# Side-chain swaps in a nanobody against a MerR family regulator

The target was a bacterial transcriptional regulator of the MerR family.

Target sequence: MPGVDGGTGSADAPHIPDKMFYKISDAVSIAGVEAHVLRYWETEFDELRPRKSQSGRRQYSRQDIENILEIKSLLYEEGFSISGAKKRLQKRKGVADGRDALIETLRHTKKGLKEILAILEV

Starting nanobody (the binder), numbered sequentially like the target: QVQLQESGGGLVQPGGSLRLSCAASGSISSINFMGWYRQTPGNQRELVATINNKGITYYADSLKGRFTISRENAENTVYLQMNSLKPEDTAIYYCKYEYFTRRGQLLPYWGQGTQVTVSS

Predicted complex (target, then binder):
Amino acid sequence: MPGVDGGTGSADAPHIPDKMFYKISDAVSIAGVEAHVLRYWETEFDELRPRKSQSGRRQYSRQDIENILEIKSLLYEEGFSISGAKKRLQKRKGVADGRDALIETLRHTKKGLKEILAILEV
Amino acid sequence: QVQLQESGGGLVQPGGSLRLSCAASGSISSINFMGWYRQTPGNQRELVATINNKGITYYADSLKGRFTISRENAENTVYLQMNSLKPEDTAIYYCKYEYFTRRGQLLPYWGQGTQVTVSS
Repeated sequence: MPGVDGGTGSADAPHIPDKMFYKISDAVSIAGVEAHVLRYWETEFDELRPRKSQSGRRQYSRQDIENILEIKSLLYEEGFSISGAKKRLQKRKGVADGRDALIETLRHTKKGLKEILAILEV
Repeated sequence: QVQLQESGGGLVQPGGSLRLSCAASGSISSINFMGWYRQTPGNQRELVATINNKGITYYADSLKGRFTISRENAENTVYLQMNSLKPEDTAIYYCKYEYFTRRGQLLPYWGQGTQVTVSS
């Protein structure tokens, strides 16, 4: 009875609990982004449009949580401006094509090569 | 470089009112959020209220209805009107301005804080 665990948990992505709907407090806890920032992102990003319950509370879907995490990554990790992140997110949700993915890969490769070159020139 | 100065704190009786203001000095090209936080000894700073550059406000649930945040856009000044004050509102109140960098990071400026004491 070999317990074969072939998976390595190399994911650094935040854990998203399995729920039907997420409150704004859940989104804050999962994403590490304060509520007033999330409310602001709703006004900037069309892809983030949570439903409101009868009592007026926001109800985020799992897709909304994933969009929040992607927005955070684009802004804080990848260094996009708000307008750049809007365009990037719209391309992924509206029109997915391999050309845009290839271009992004080439940009990352170019950046990495430039960083290596800068190290070697020191 | 932005420096923030709070004013309007002090001692007030329960049921009284205070108006805090926070003014920024220095060159400010874009401020996305202005807000107030408060802190009691031994605790983390907690959000009181924010107002963003579109005029949208957010209040901590426990304070809704007694406190009103407003801003003067031309002067980048934020106000907190505090009514019906209770001893529980005793704290150091900090203003916080936040802005998005060109790279989309949200960075803060913090004021030095102003003491509000509600006591009979």

All structures here were modelled, so every effect on binding should be read as a prediction rather than a measurement.

1. The swaps F100->A and L106->E, both in the binder's CDR3, were predicted to diminish binding relative to the parent, the best design so far. F100 had rested against target Y40 and I82, while L106 had only grazed target V37 and Y76. The mutant could not be placed reliably on the target. Removing a ring and putting a charge near a nonpolar surface were both plausible causes, and the parent was kept.

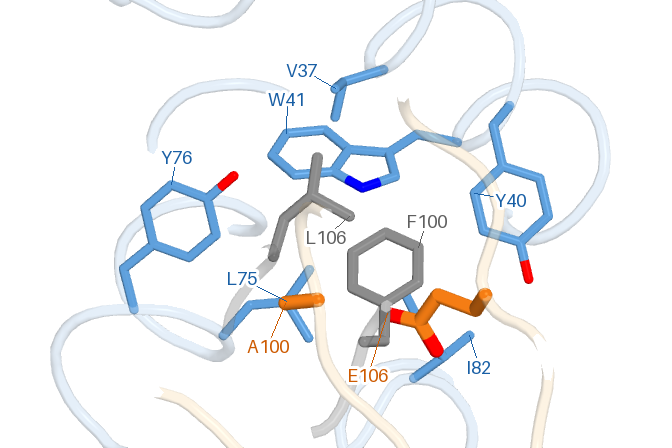
F100->A and L106->E near target V37, Y40, W41, L75, Y76 and I82, with old side chains gray, new ones orange and target residues blue. Only one of the repeated predictions is pictured each time, with dashes for its possible hydrogen bonds; a bond that most other predictions lack is treated as absent in the text.

2. R102->G in CDR3 was predicted to be neutral. The arginine had only brushed target F80 and S81, and the glycine stayed in faint contact with S81. The long, charged side chain apparently contributed little in this parent, and the swap was not adopted.

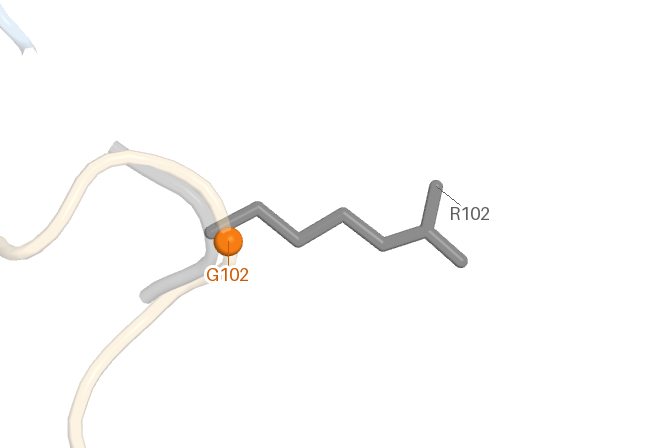
R102->G, with no target residue close enough to be drawn.

3. With F33->N in CDR1, predicted affinity fell. The phenylalanine had lain against H36, V37 and Y40 on a target helix, and the mutant had no dependable binding pose. A small polar amide was probably a poor substitute for a broad ring on this largely aromatic patch. F33 stayed.

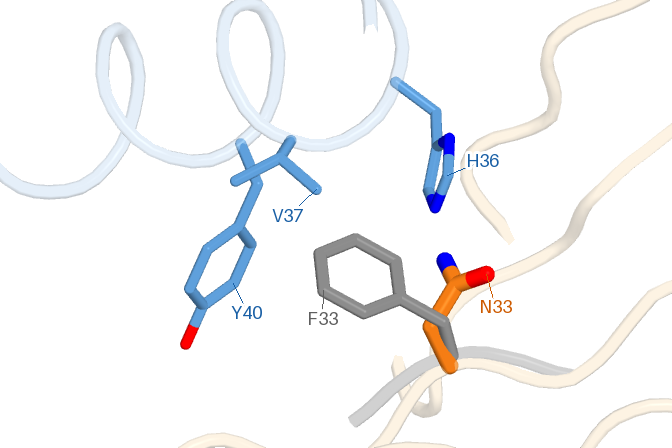
F33->N beside target H36, V37 and Y40, with the mutant laid onto the parent's pose.

4. The mutant combining N52->L in CDR2 with F100->Y in CDR3 came out ahead in the prediction. L52 met target Y40, as the asparagine had, but with a nonpolar side chain. Y100 kept the ring contacts with target Y40 and I82 and added a hydrogen bond to W41. Elsewhere, binder F33 lost touch with target V37, and binder K54 with target T43. Either swap could have supplied the gain, and both entered the new parent.

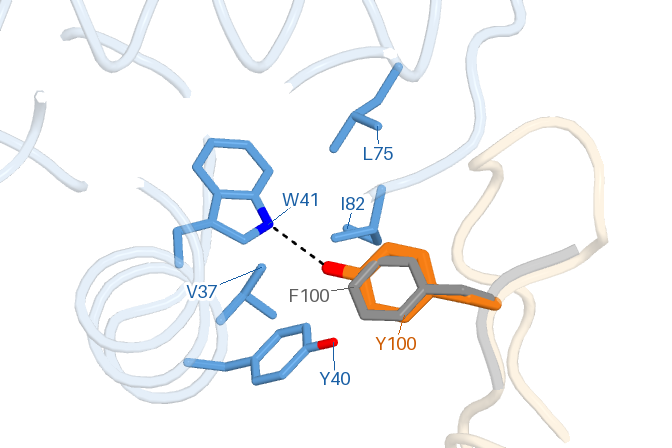
F100->Y among target V37, Y40, W41, L75 and I82.

5. The modelled interface deteriorated with Y58->D in CDR2 and Q105->R in CDR3. Y58 had covered target A35, H36 and R39; the aspartate still touched H36 and formed a salt bridge with R39, but lost A35. R105 barely reached target Y76, whereas the glutamine had had no steady partner. An exposed salt bridge may have been worth less than the ring's broad contact, although R105 could have shared the blame. Neither swap was kept.

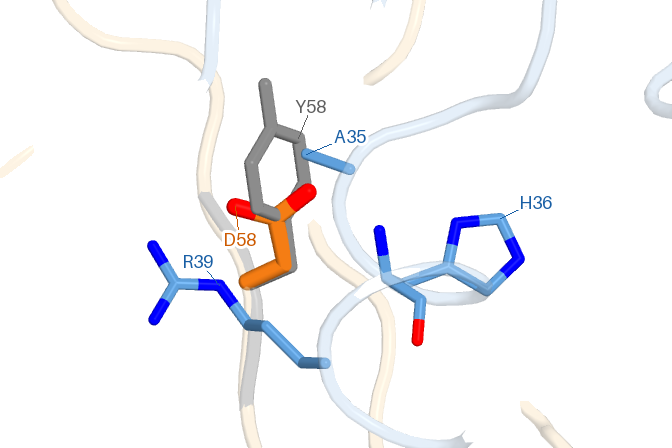
Y58->D near target A35, H36 and R39, with the parent laid onto the mutant's pose.

6. Y100->S in CDR3 was predicted to be strongly deleterious. The tyrosine had fitted against target Y40 and I82 while hydrogen-bonding to W41, and without it no convincing pose emerged. Serine retained a hydroxyl but had neither the reach nor the nonpolar surface of the ring. This single swap showed how much the model depended on Y100, which was retained.

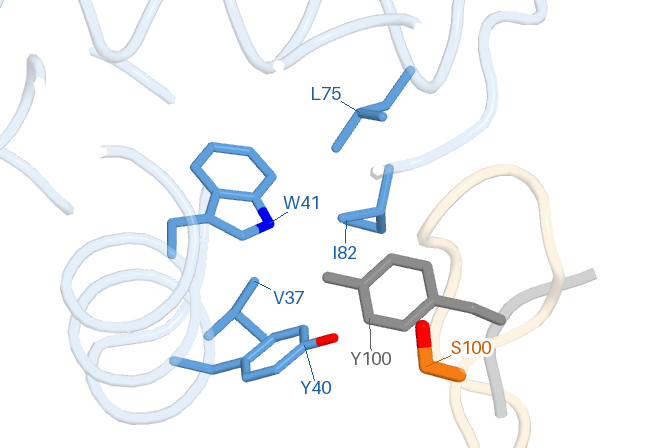
Y100->S among target V37, Y40, W41, L75 and I82.

7. Together, T50->I in CDR2 and L106->M in CDR3 came out behind in the prediction. I50 touched target H36 just as the threonine had. L106 had by now settled against target V37, but methionine gave up that contact and only skimmed Y76. The backbone hydrogen bond between binder G104 and target F80 also disappeared. Leucine's branched shape may have seated the loop better, though its role was not isolated. The parent stood.

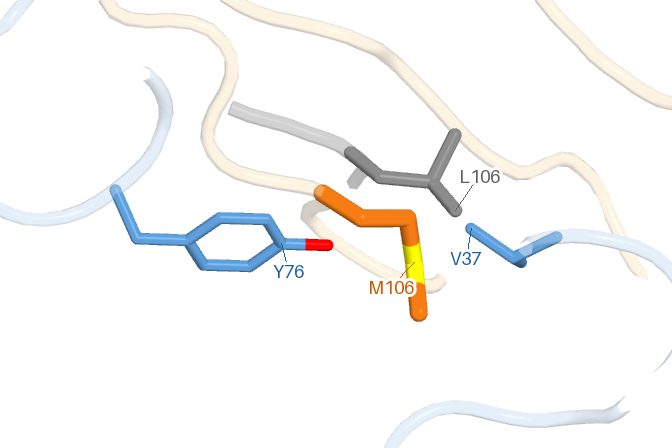
L106->M near target V37 and Y76.

8. Predicted affinity fell sharply with Y58->R in CDR2 and R103->Y in CDR3. Y58 had lain across target A35, H36 and R39, while R103 had made only glancing contact with target L75, G79, F80 and S81. The mutant's placement was uncertain. An arginine at binder position 58 might have been repelled by target R39, but the tyrosine at 103 could also have disturbed the fit. Both were discarded.

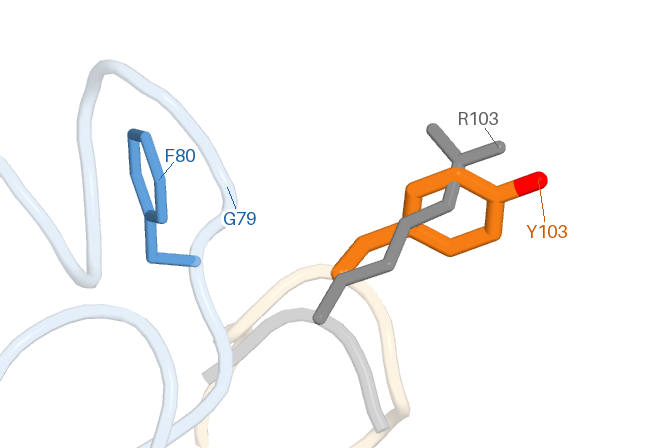
R103->Y near target G79 and F80, with the mutant laid onto the parent's pose.

9. I56->T in CDR2, paired with E98->L in CDR3, was predicted to diminish binding greatly. I56 had leaned on target T43. E98 had hydrogen-bonded to target H36, despite lying near the like charge of target E34. Leucine would have removed that repulsion but could not make the hydrogen bond, which may have mattered more. The model found no reliable arrangement for the mutant, and the parent was unchanged.

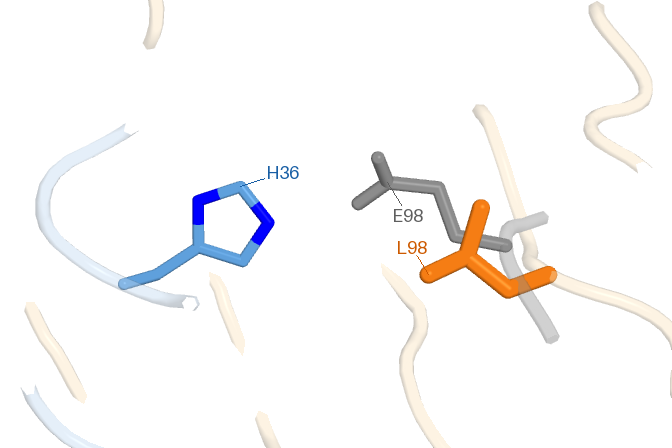
E98->L beside target H36, with the mutant laid onto the parent's pose.

10. The mutant carrying T50->G in CDR2 and K96->R at the base of CDR3 came out far behind in the prediction. T50 had contacted target H36, and K96 had formed a salt bridge with target E34. No trustworthy pose remained. Glycine offered H36 no side chain, while arginine preserved the charge in a bulkier group that may not have fitted. The two effects could not be separated, and neither swap was kept.

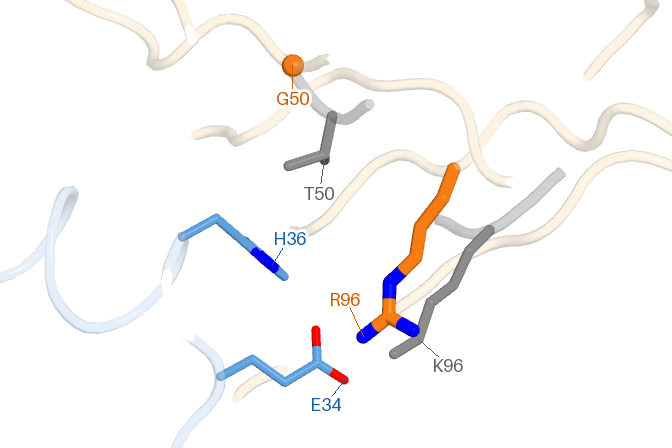
K96->R and T50->G near target E34 and H36.

11. Two CDR3 swaps, Y100->N and R102->K, were predicted to be highly deleterious. R102 had scarcely touched target S81, whereas Y100 had engaged target Y40, W41 and I82. The mutant did not dock convincingly. Because lysine conserved the charge at a peripheral position, loss of the ring was the likelier cause, as the serine mutant also suggested. The parent was retained.

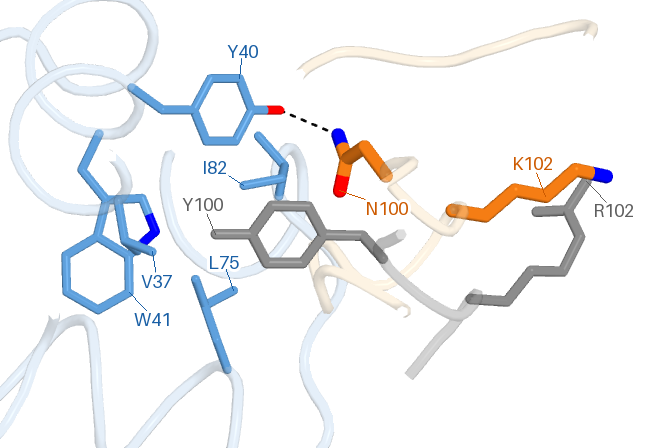
Y100->N and R102->K, shown with target V37, Y40, W41, L75 and I82.

12. With Y58->S in CDR2 and Y100->D in CDR3, the modelled interface deteriorated severely. The mutant lacked both the ring that had covered target A35, H36 and R39 and the one that had met target Y40, W41 and I82, and its pose was unresolved. Aspartate also brought a charge to a largely nonpolar site. Losing Y100 could have explained the result alone, so little was learned about S58. Both tyrosines stayed.

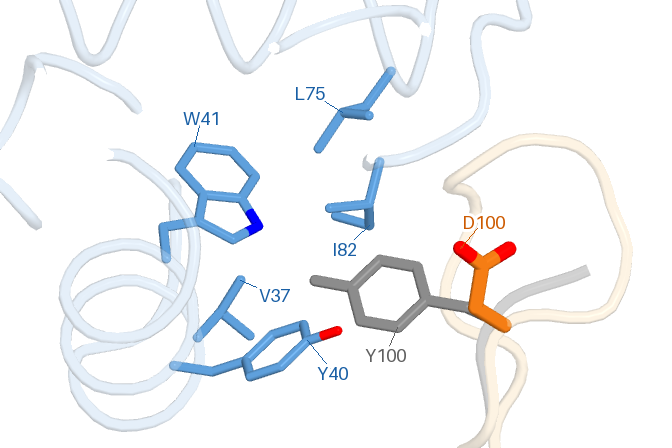
Y100->D among target V37, Y40, W41, L75 and I82.

13. F33->L in CDR1 caused a steep fall in predicted affinity. In this parent the phenylalanine had rested on target H36 and Y40, and the leucine mutant could not be positioned with any assurance. Taken with the asparagine mutant, this suggested that the site needed a flat aromatic ring, and that nonpolar character alone was insufficient. F33 was kept.

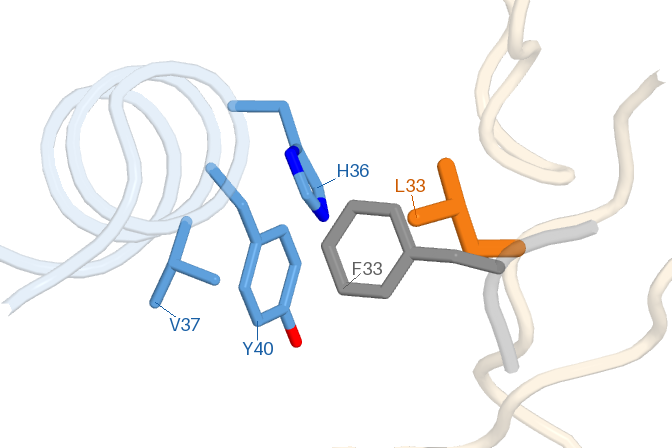
F33->L beside target H36, V37 and Y40.

14. I56->T in CDR2 and Q105->G in CDR3 were together predicted to boost binding. T56 gave up the isoleucine's contact with target T43, and binder Y58 lost target A35. However, G105 formed a backbone-to-backbone hydrogen bond with target L75, where the glutamine had made no lasting contact. Glycine's flexibility may have let the loop approach more closely, although neither swap was tested alone. Both passed into the new parent. Since T56 was tolerated here, E98->L became the likelier culprit in mutant 9.

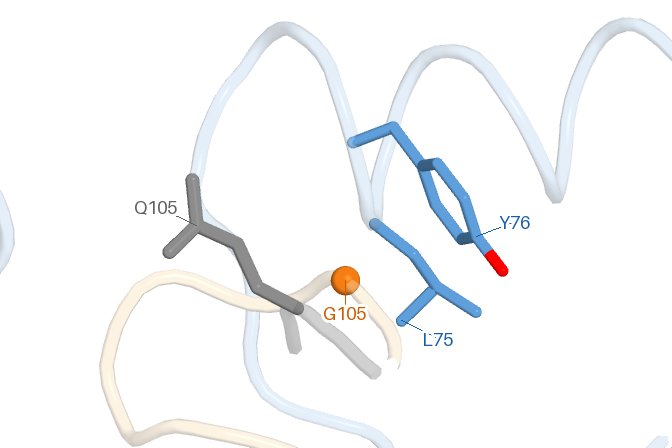
Q105->G near target L75 and Y76, with the parent laid onto the mutant's pose.

15. Restoring two original CDR3 residues, through Y100->F and G105->Q, was predicted to be deleterious. F100 kept target Y40 but lost I82 and the hydrogen bond to W41. Q105 lay against target Y76, and the backbone bond to L75 was gone. The pose shifted, and binder I31 lost its contact with target Y40. The result supported Y100 and G105 as a pair without ranking them, and both were retained.

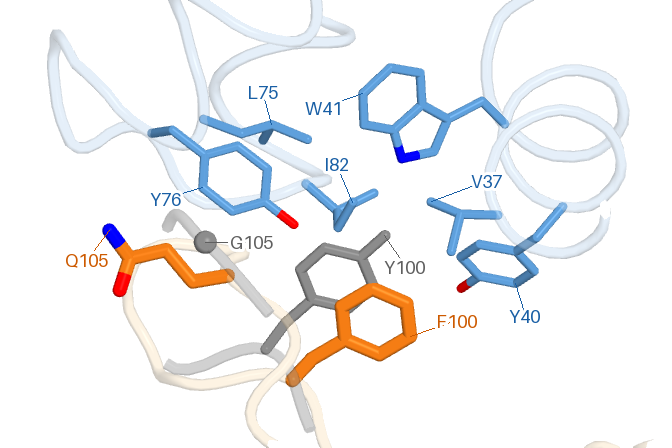
Y100->F and G105->Q near target V37, Y40, W41, L75, Y76 and I82.

16. When R102->G in CDR3 was made in the current parent, the modelled interface improved. The arginine had lightly touched target G79 and S81, and the glycine only grazed S81. The gains lay nearby, where binder G104 made a backbone-to-backbone hydrogen bond with target G79 and the backbone of binder L106 hydrogen-bonded to target Y76. The same swap had been neutral in mutant 2, so the added flexibility apparently helped only after other changes, perhaps G105. This mutant became the parent.

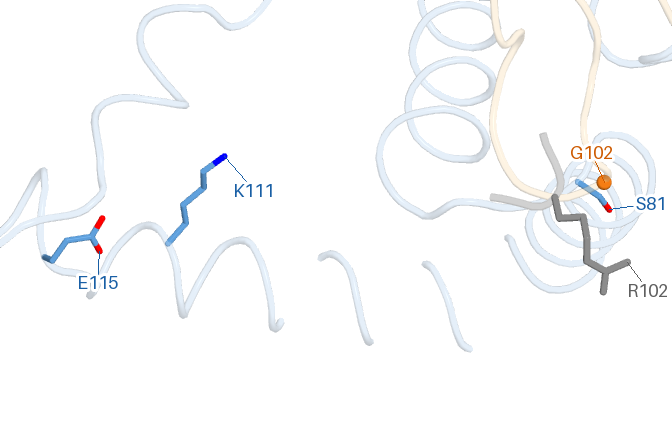
R102->G, shown with target S81, K111 and E115.

17. Y99->F in CDR3 came out far behind in the prediction. Neither residue made steady contact with the target, yet the pose shifted. Binder G104 lost its backbone bonds to target G79 and F80, and binder I31 left target Y40, although binder F33 gained target V37 and binder Y100 gained target L75. Direct contacts at position 99 did not explain this; the hydroxyl may have supported the loop's shape from within the nanobody. Y99 was kept.

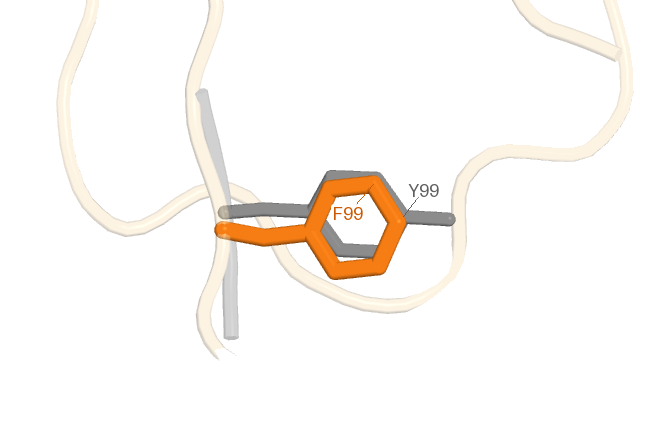
Y99->F, with the parent laid onto the mutant's pose and no target residue close enough to be drawn.

The best design was mutant 16, which carried N52->L, I56->T, F100->Y, R102->G and Q105->G. It came out far ahead of the starting nanobody in the prediction, with a confidently modelled interface.

Final sequence: QVQLQESGGGLVQPGGSLRLSCAASGSISSINFMGWYRQTPGNQRELVATILNKGTTYYADSLKGRFTISRENAENTVYLQMNSLKPEDTAIYYCKYEYYTGRGGLLPYWGQGTQVTVSS

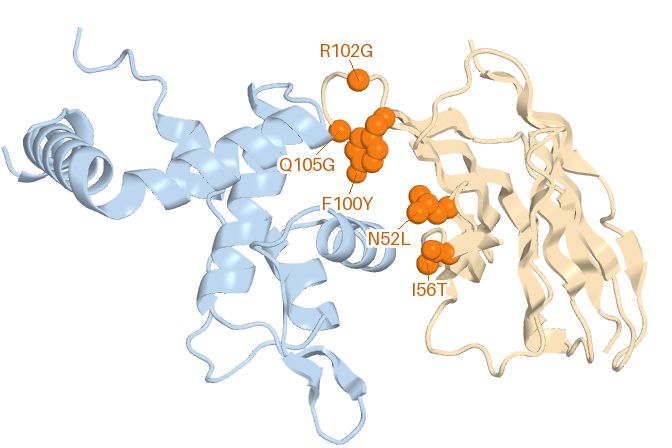
The final complex, with the target pale blue, the binder pale orange and side chains that differ from the start as orange spheres.

On this target, the predictions favored aromatic rings against the helix bearing H36 and Y40. Binder F33 covered both residues, and Y100 met target Y40 and I82 while hydrogen-bonding to W41. Nonpolar I31 and L52 added contact with target Y40, and binder T50 and Y58 flanked target H36, with Y58 also reaching R39. Among the polar groups, binder K96 and framework Y37 paired with target E34, and binder E98 with target H36.

Along target L75, Y76, G79 and F80, the predictions favored backbone hydrogen bonds from a glycine-rich CDR3, with G102, G104 and G105 followed by a leucine at 106 that rested on target V37. They disfavored small or charged replacements at binder position 100, loss of the ring at 33, and removal of the Y99 hydroxyl. Replacing T50, Y58, K96, E98 or L106 also looked unfavorable, though that evidence came only from paired swaps.